The target is an SCP2 domain-containing protein from Rugosimonospora.

Target sequence: MPDPTVELFDRLARRGHDPFLEQVRGTVRFDLATDAEILYWSVTIDRGNVRVSRDEGDADCIVHTTKARFDRVATGSANAMAMLLRAEMIVHGDVQLLVMLERLLPGPPGARGPQLALGLR

Starting nanobody, numbered sequentially along its chain: QVQLQESGGGLVQAGGSLRLSCAGSGRTSGLFRMAWFRQAPGKEREFVSSISLETGFAVYRDSVKGRFTIARDNAANAVYLQMNSLKPEDTAVYYCAAKMRNSDFAYWGQGTQVTVSS

The two are predicted to dock like this:
Amino acid sequence: MPDPTVELFDRLARRGHDPFLEQVRGTVRFDLATDAEILYWSVTIDRGNVRVSRDEGDADCIVHTTKARFDRVATGSANAMAMLLRAEMIVHGDVQLLVMLERLLPGPPGARGPQLALGLR
Amino acid sequence: QVQLQESGGGLVQAGGSLRLSCAGSGRTSGLFRMAWFRQAPGKEREFVSSISLETGFAVYRDSVKGRFTIARDNAANAVYLQMNSLKPEDTAVYYCAAKMRNSDFAYWGQGTQVTVSS
């Protein structure tokens, strides 16, 4: 099966410039635990330009969760903010960056939320 | 440039507990993550647990979740592995390992023997 996390980050890397993020600057690092290791993805936003790397360097926001839980976010089967509230996702640092980046994450299939009501998809 | 020394191994009956320690010395300020691996005779070395020295985020092999707890002490340049509810299949030499950012685990201790009798 394709790896939905890899596919998500590949899609983010291909977006290039995103006008909704022009006022945003910072790096969010996703630390995704597996049975044997931690996988890292860093998403850097600089005046609307989105860049993705596997660098393990410093970040303004660090997100900890399992690879399996993040796969559900990557497919839209789970919501990242809901996972944070259930302590299935732990965030260190500038959580506002994650909130801004969440706009680029897929929504749940068939979702009926404020984002759908506002047409922000 | 980094030396790791394990301690705390020994013989224990099934159901018992042991606490392993790993002390780091030398040029430790750049260490990013520390881990425990184990190797039973005739088997390949396997991952047990790791912890981020940056954030404290811990990872466990499925077979030890709920029984083992990894903890860090950054001021002492040390990590610990509390092993509870030990089983004979936990018998192995336990190795402490450490890595810098963007690299593999490059620093290894000599290992400490854990033997769990039935």

The structures and changes in binding described here are computed, so they are presumably sensible estimates, but none has been measured.

Q: What happens when the binder takes R33->K in CDR1 together with K99->S and R101->K in CDR3?

A: Predicted binding is much weaker, and the starting design remains the reference. There, binder R33 rests against target I38, while binder K99 and R101 form salt bridges with E56 and D58 in an acidic target loop. The variant cannot be placed reliably on the target. Serine gives up a charge and lysine lacks arginine's broad hydrogen-bonding group, so a looser hold on that loop is plausible, though the three effects cannot be separated.

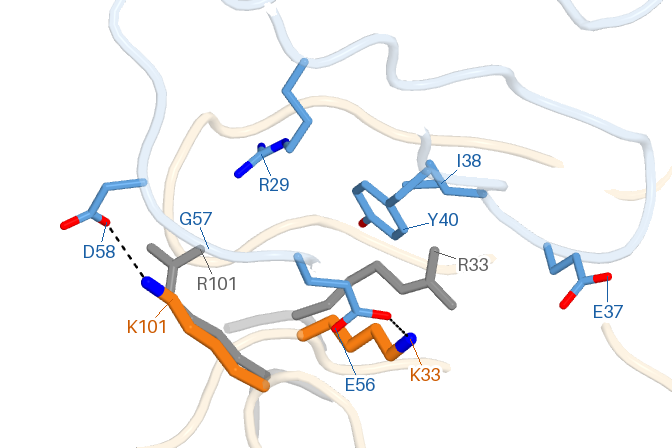
R101->K and R33->K, with old side chains gray, new ones orange and target residues, including I38, Y40, E56 and D58, blue. Dashes in these pictures mark polar contacts in a single prediction; only those that persist from model to model count as bonds in the text.

Q: What does F32->I, in the binder's CDR1, do on its own?

A: Computed binding goes down sharply. The reference lays its F32 ring against target Y40 and E56, whereas with isoleucine no dependable bound arrangement emerges. Both side chains are hydrophobic, which suggests that the ring's flat shape and reach matter here.

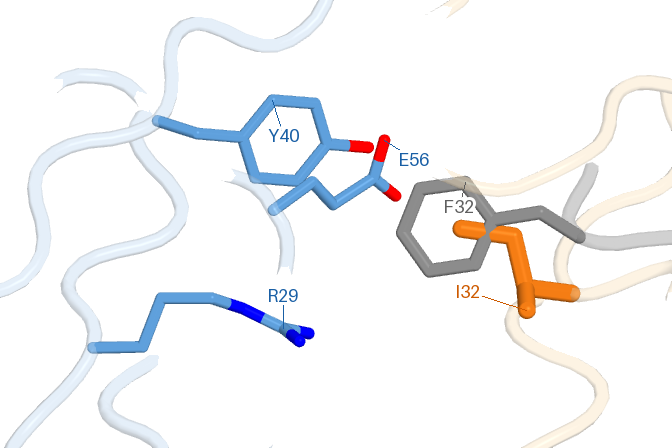
F32->I beside target R29, Y40 and E56.

Q: How does the binder respond to A58->P in CDR2?

A: The modelled interaction gets stronger, and this variant becomes the reference. Neither alanine nor proline keeps a lasting contact with the target, but the neighbouring binder residue F57 now reaches target I90. Proline restricts the backbone, so it may help by holding that aromatic neighbour in a useful position.

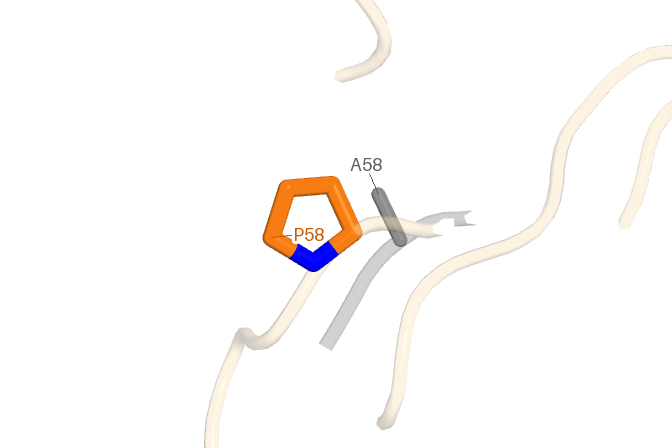
A58->P, with no target residue near enough to be drawn.

Q: With P58 in place, what comes of M100->R in CDR3?

A: This variant is expected to be a stronger binder, so R100 is carried forward. Methionine and arginine both only graze target E56, and direct contacts do not explain the gain. One possibility is a longer-range attraction between the added positive charge and the target's acidic D55, E56 and D58.

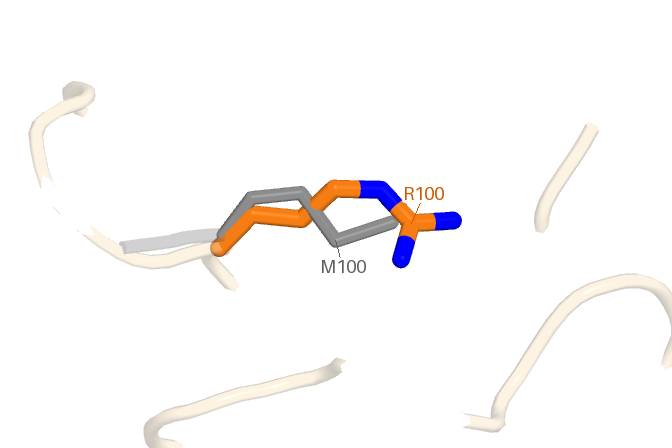
M100->R, with no target residue within drawing distance.

Q: Suppose F32->M in CDR1 comes with E54->R and T55->V in CDR2. Which way does the prediction go?

A: Computed binding drops a long way, and the variant has no trustworthy placement. In the reference, binder F32 lies against target R29, Y40 and E56, binder E54 forms a salt bridge with target R29, and binder T55 hydrogen-bonds to target H64. The substitutions remove the ring, put a positive charge where it would face R29, and take away the threonine hydroxyl. Any of these could contribute.

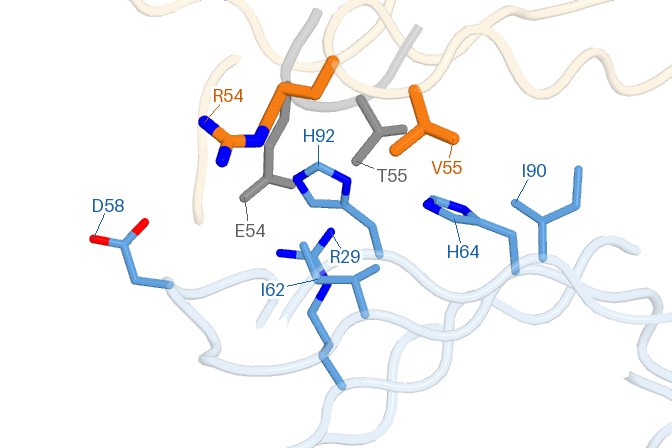
T55->V and E54->R among target R29, D58, I62, H64, I90 and H92.

Q: What is the effect of adding a hydroxyl to a CDR2 ring, through F57->Y?

A: Predicted binding is about the same, and the reference keeps F57. Either ring sits against H64 and I90 on the target's strands. The shared aromatic surface seems to do the work, with no evident benefit or cost from the hydroxyl.

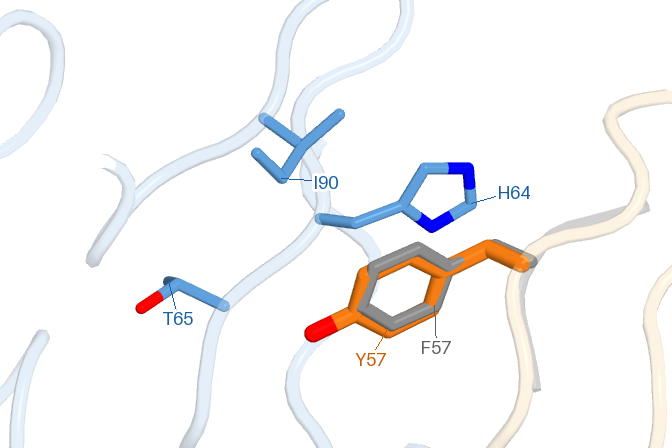
F57->Y next to target H64, T65 and I90.

Q: And T55->Q, which exchanges one polar CDR2 side chain for another?

A: The modelled interaction gets much weaker. Binder T55 nestles against target I62, H64 and H92 and makes a hydrogen bond to H64. Glutamine holds no consistent contact, and the nanobody sits on the target in a different way. Although glutamine can also form hydrogen bonds, it is probably too long and flexible for a spot that fits compact threonine.

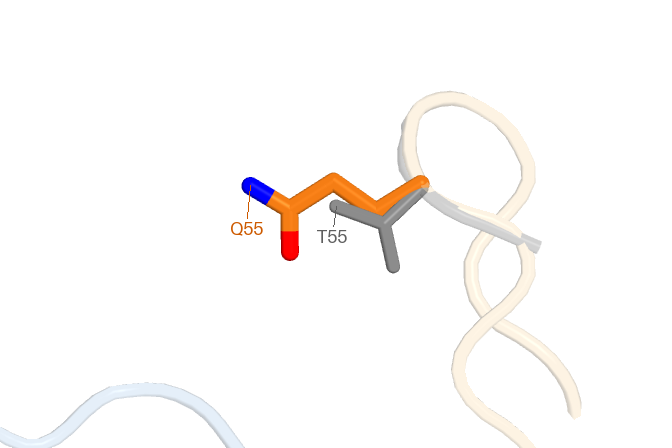
T55->Q, with the old binder superimposed on the new pose and no target residue close enough to show.

Q: In CDR3, N102->Q keeps the amide and lengthens the side chain by one carbon. What follows?

A: The result is expected to be a far weaker binder. Binder N102 hydrogen-bonds to target D55 and to the backbone of target E56, and its own backbone also bonds to E56. Glutamine retains the bond from its own backbone but loses the others, merely leaning on D55. Elsewhere, binder F47 parts from target A36, binder R61 loses its salt bridge to target D35, and binder R101 stops resting against E56. The amide apparently needs an exact reach, and moving it may unsettle distant parts of the interface.

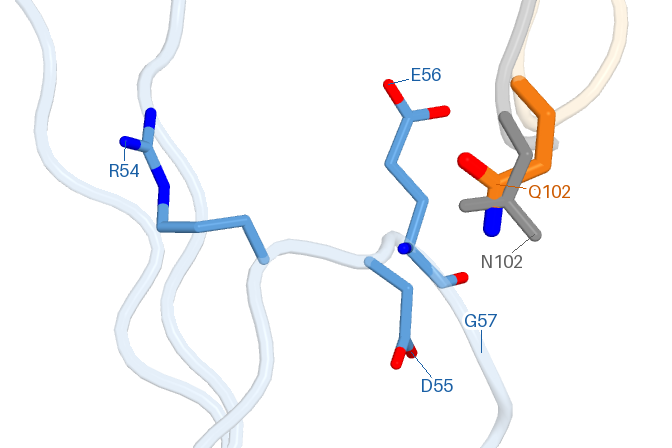
N102->Q alongside target R54, D55, E56 and G57.

Q: What about S103->R, one position further along CDR3?

A: Computed binding hardly moves, and the substitution is not kept. Like the serine before it, arginine only brushes target E56. Set beside M100->R, this suggests that any benefit from positive charge near the acidic loop depends on just where it is placed.

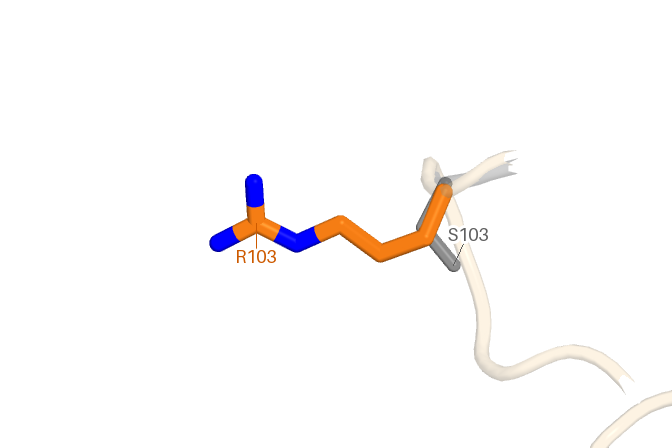
S103->R, with no target residue close enough to appear.

Q: How does a variant fare with R33->K in CDR1 plus S50->R and F57->Y in CDR2?

A: Its predicted binding is far weaker, and its position on the target is uncertain. In the reference, binder R33 touches target I38 and hydrogen-bonds to Y40, binder S50 just reaches I38, and binder F57 meets H64 and I90. Since F57->Y alone makes little difference, suspicion falls on the other two substitutions. Lysine may miss the bond to Y40, and a bulky, charged arginine may fit badly beside hydrophobic I38.

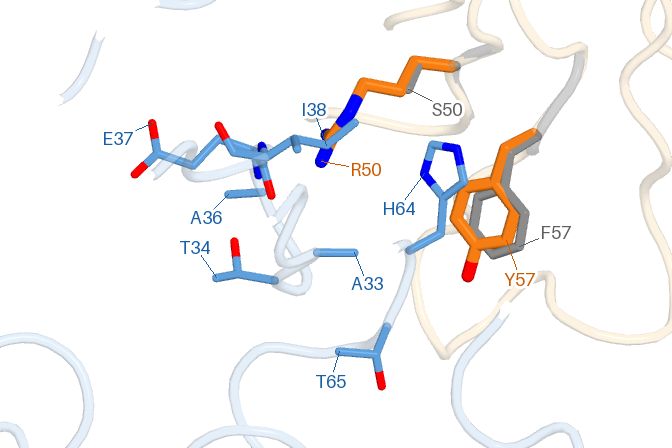
F57->Y and S50->R, with the variant overlaid on the earlier design's pose, near target A33, A36, I38 and H64.

Q: What does V59->M, a longer hydrophobic side chain in CDR2, bring?

A: The modelled interaction gets weaker, so valine stays. Binder V59 fits against target A33 and I38. Methionine still meets I38 but trades A33 for A36 and E37, while the hydrogen bond from binder R33 to target Y40 and the salt bridge from binder R61 to target D35 disappear. The extra length may nudge the surfaces out of register.

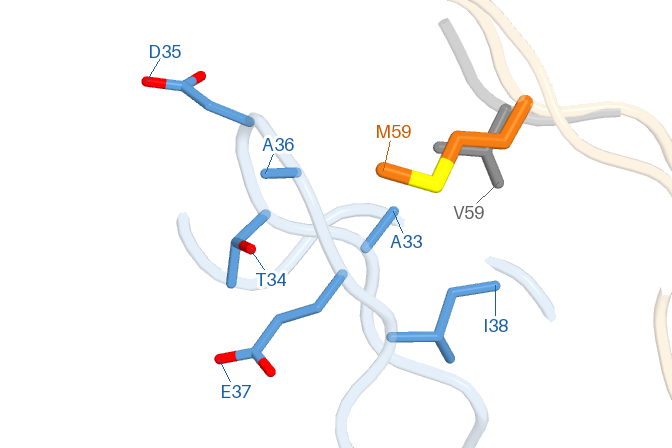
V59->M beside the target stretch from A33 to I38.

Q: Where does computed binding go with a larger ring in CDR1, F32->W?

A: It goes down steeply. Tryptophan touches the same target residues as phenylalanine: R29, Y40 and E56. Binder R101 gains a hydrogen bond to the backbone of target G57 and no longer lies against E56. These modest differences do not account well for so large a loss, though the bigger ring may crowd the site.

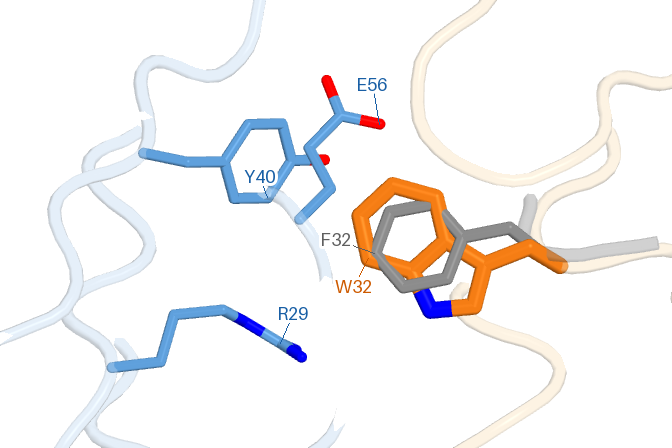
F32->W with target R29, Y40 and E56.

Q: What does F32->I do now that the reference carries P58 and R100?

A: Once again, predicted binding is much weaker. This time the complex can be inspected: isoleucine keeps the contact with target E56 but loses those with R29 and Y40. Binder R33 also gives up its hydrogen bond to Y40, and binder E54 leaves target I62. A short, branched side chain seems unable to span the surface that phenylalanine covers.

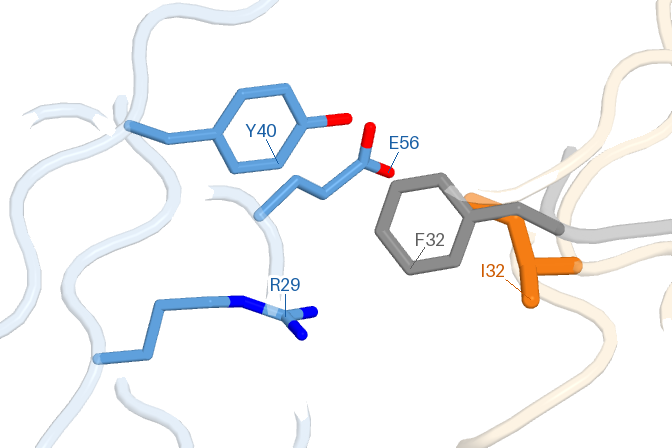
F32->I near target R29, Y40 and E56.

Q: Take one substitution in each loop: R33->N in CDR1, F57->Y in CDR2 and A106->S in CDR3. What is the result?

A: Computed binding goes up, and all three enter the reference. Binder N33 hydrogen-bonds to target Y40 as arginine does, but no longer touches I38. Binder Y57 preserves the ring contacts with target H64 and I90, and position 106 has no persistent partner before or after. Asparagine may make the Y40 bond with less flexibility to lose, but this variant cannot assign the gain to any one substitution.

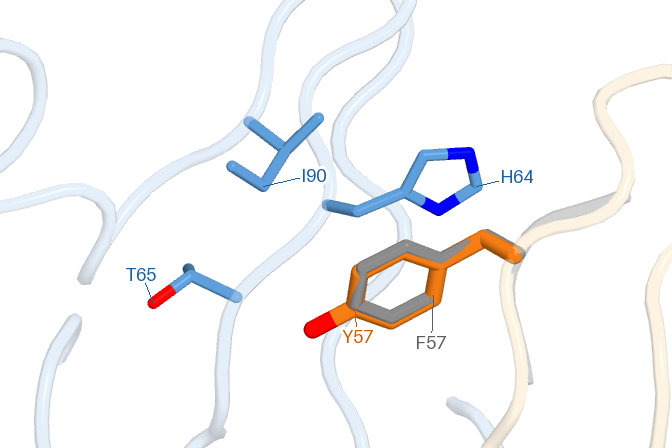
F57->Y against target H64, T65 and I90.

Q: On this new reference, how does S50->F in CDR2 turn out?

A: The variant is expected to be a weaker binder and is set aside. Phenylalanine makes real contact with target I38, which serine only skims, and binder E54 is no longer close to the like-charged target D31. Both changes look helpful, so the contacts leave the loss unexplained. Perhaps the position has too little room for a large side chain.

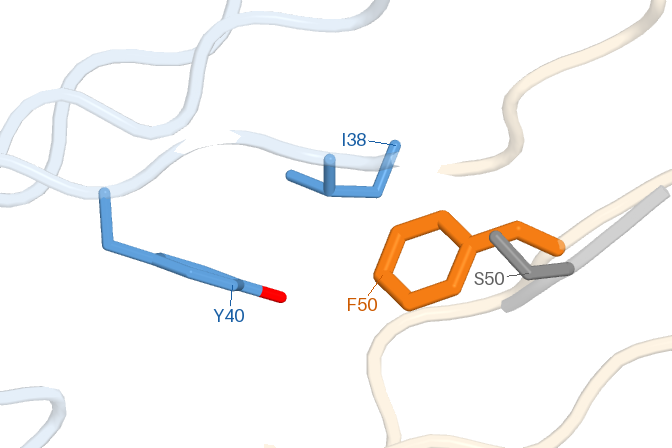
S50->F beside target I38 and Y40.

Q: What if N33->S in CDR1, Y57->A in CDR2 and R101->E in CDR3 arrive together?

A: The modelled interaction becomes far weaker, with no convincing bound arrangement. Serine may be too short to replace the bond from binder N33 to target Y40, and alanine removes the ring that covers target H64 and I90. Binder R101 bonds to the backbone of target E56 and pairs with D58, so glutamate would bring a negative charge to an acidic loop. That repulsion is a likely contributor, though it is not tested alone.

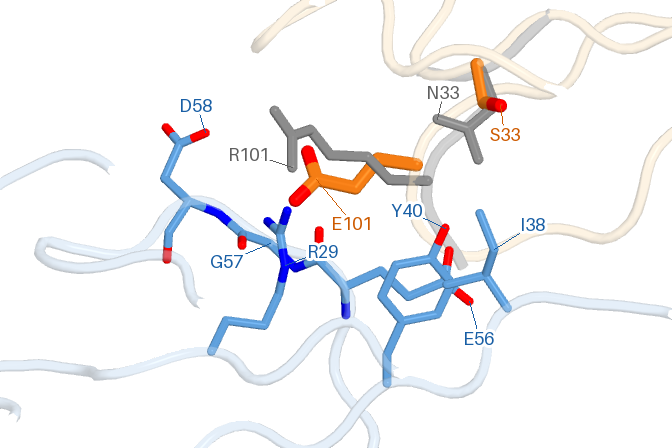
R101->E and N33->S, with the variant placed on the earlier design's pose, near target R29, Y40, E56 and D58.

Q: What happens when Y57->F restores the original CDR2 ring while N33 and S106 remain?

A: Predicted binding is essentially unchanged, and the reference keeps Y57. Both rings lie against target H64 and I90. Binder E54 is no longer near target D31, without an apparent benefit. Because the hydroxyl makes little difference in either direction, the earlier gain probably comes from R33->N, A106->S or the pair.

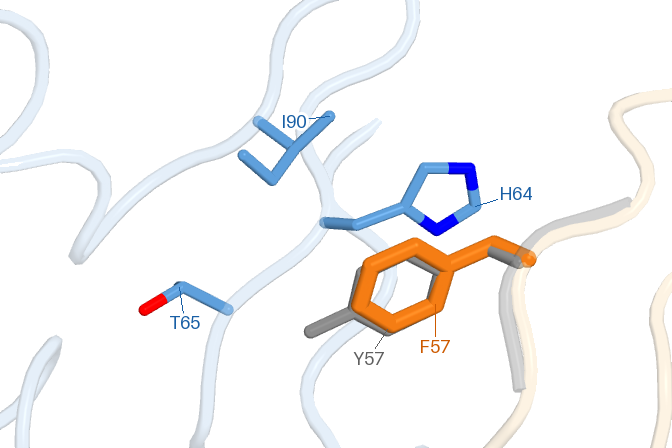
Y57->F alongside target H64, T65 and I90.

Q: What does a ring hydroxyl do in CDR1, with F32->Y?

A: Computed binding falls a great deal, and F32 stays. Tyrosine remains against target Y40 and forms a hydrogen bond to R29, but phenylalanine's close packing with R29 and E56 is lost and the nanobody shifts. Making room for the hydroxyl may displace the ring, at a cost the new bond does not repay.

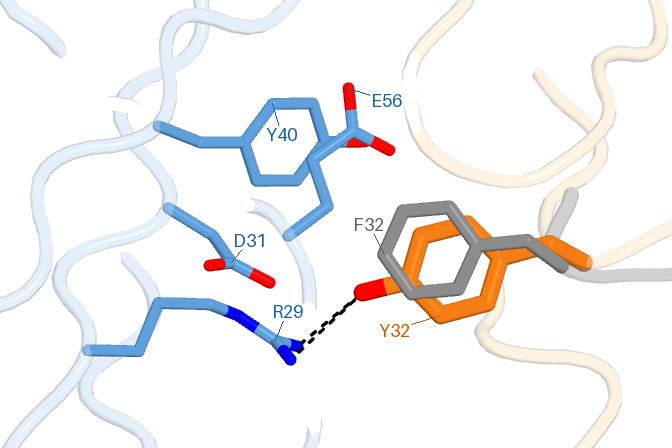
F32->Y among target R29, D31, Y40 and E56.

The best design overall carries R33->N, F57->Y, A58->P, M100->R and A106->S. Its predicted binding is much stronger than that of the starting nanobody, and its interface is modelled with confidence.

Final sequence: QVQLQESGGGLVQAGGSLRLSCAGSGRTSGLFNMAWFRQAPGKEREFVSSISLETGYPVYRDSVKGRFTIARDNAANAVYLQMNSLKPEDTAVYYCAAKRRNSDFSYWGQGTQVTVSS

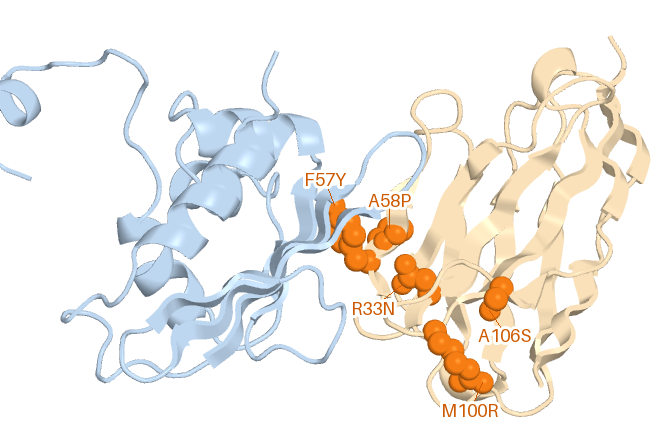
The whole final complex, with the target pale blue, the binder pale orange and side chains that differ from the start shown as orange spheres.

Against this target's strands, the predictions favor closely fitted side chains. Binder position 32 does best with phenylalanine over target R29, Y40 and the nearby loop residue E56. Position 55 suits compact threonine, bonded to target H64, and position 59 suits valine against target A33 and I38. Position 57 accepts phenylalanine or tyrosine over target H64 and I90. In the best design, binder N33 also bonds to target Y40, and binder E54 pairs with target R29.

At the target's acidic loops, the predictions favor positive charge and accurately placed hydrogen bonds. Binder K99 and R101 pair with target E56 and D58, although they are only ever changed alongside other residues, and position 102 prefers asparagine's short amide for target D55 and E56. From the binder's framework, F47, R61 and D62 hold the target loop at D35 and A36. Proline at binder position 58 and arginine at 100 strengthen predicted binding with little or no direct contact.

The predictions argue against isoleucine, tryptophan or tyrosine at binder position 32, longer side chains at 55, 59 and 102, bulk at 50 and, less certainly, removing or reversing the charges at 54, 99 and 101. At these positions even a conservative substitution, or one that adds a contact, can weaken the modelled interaction.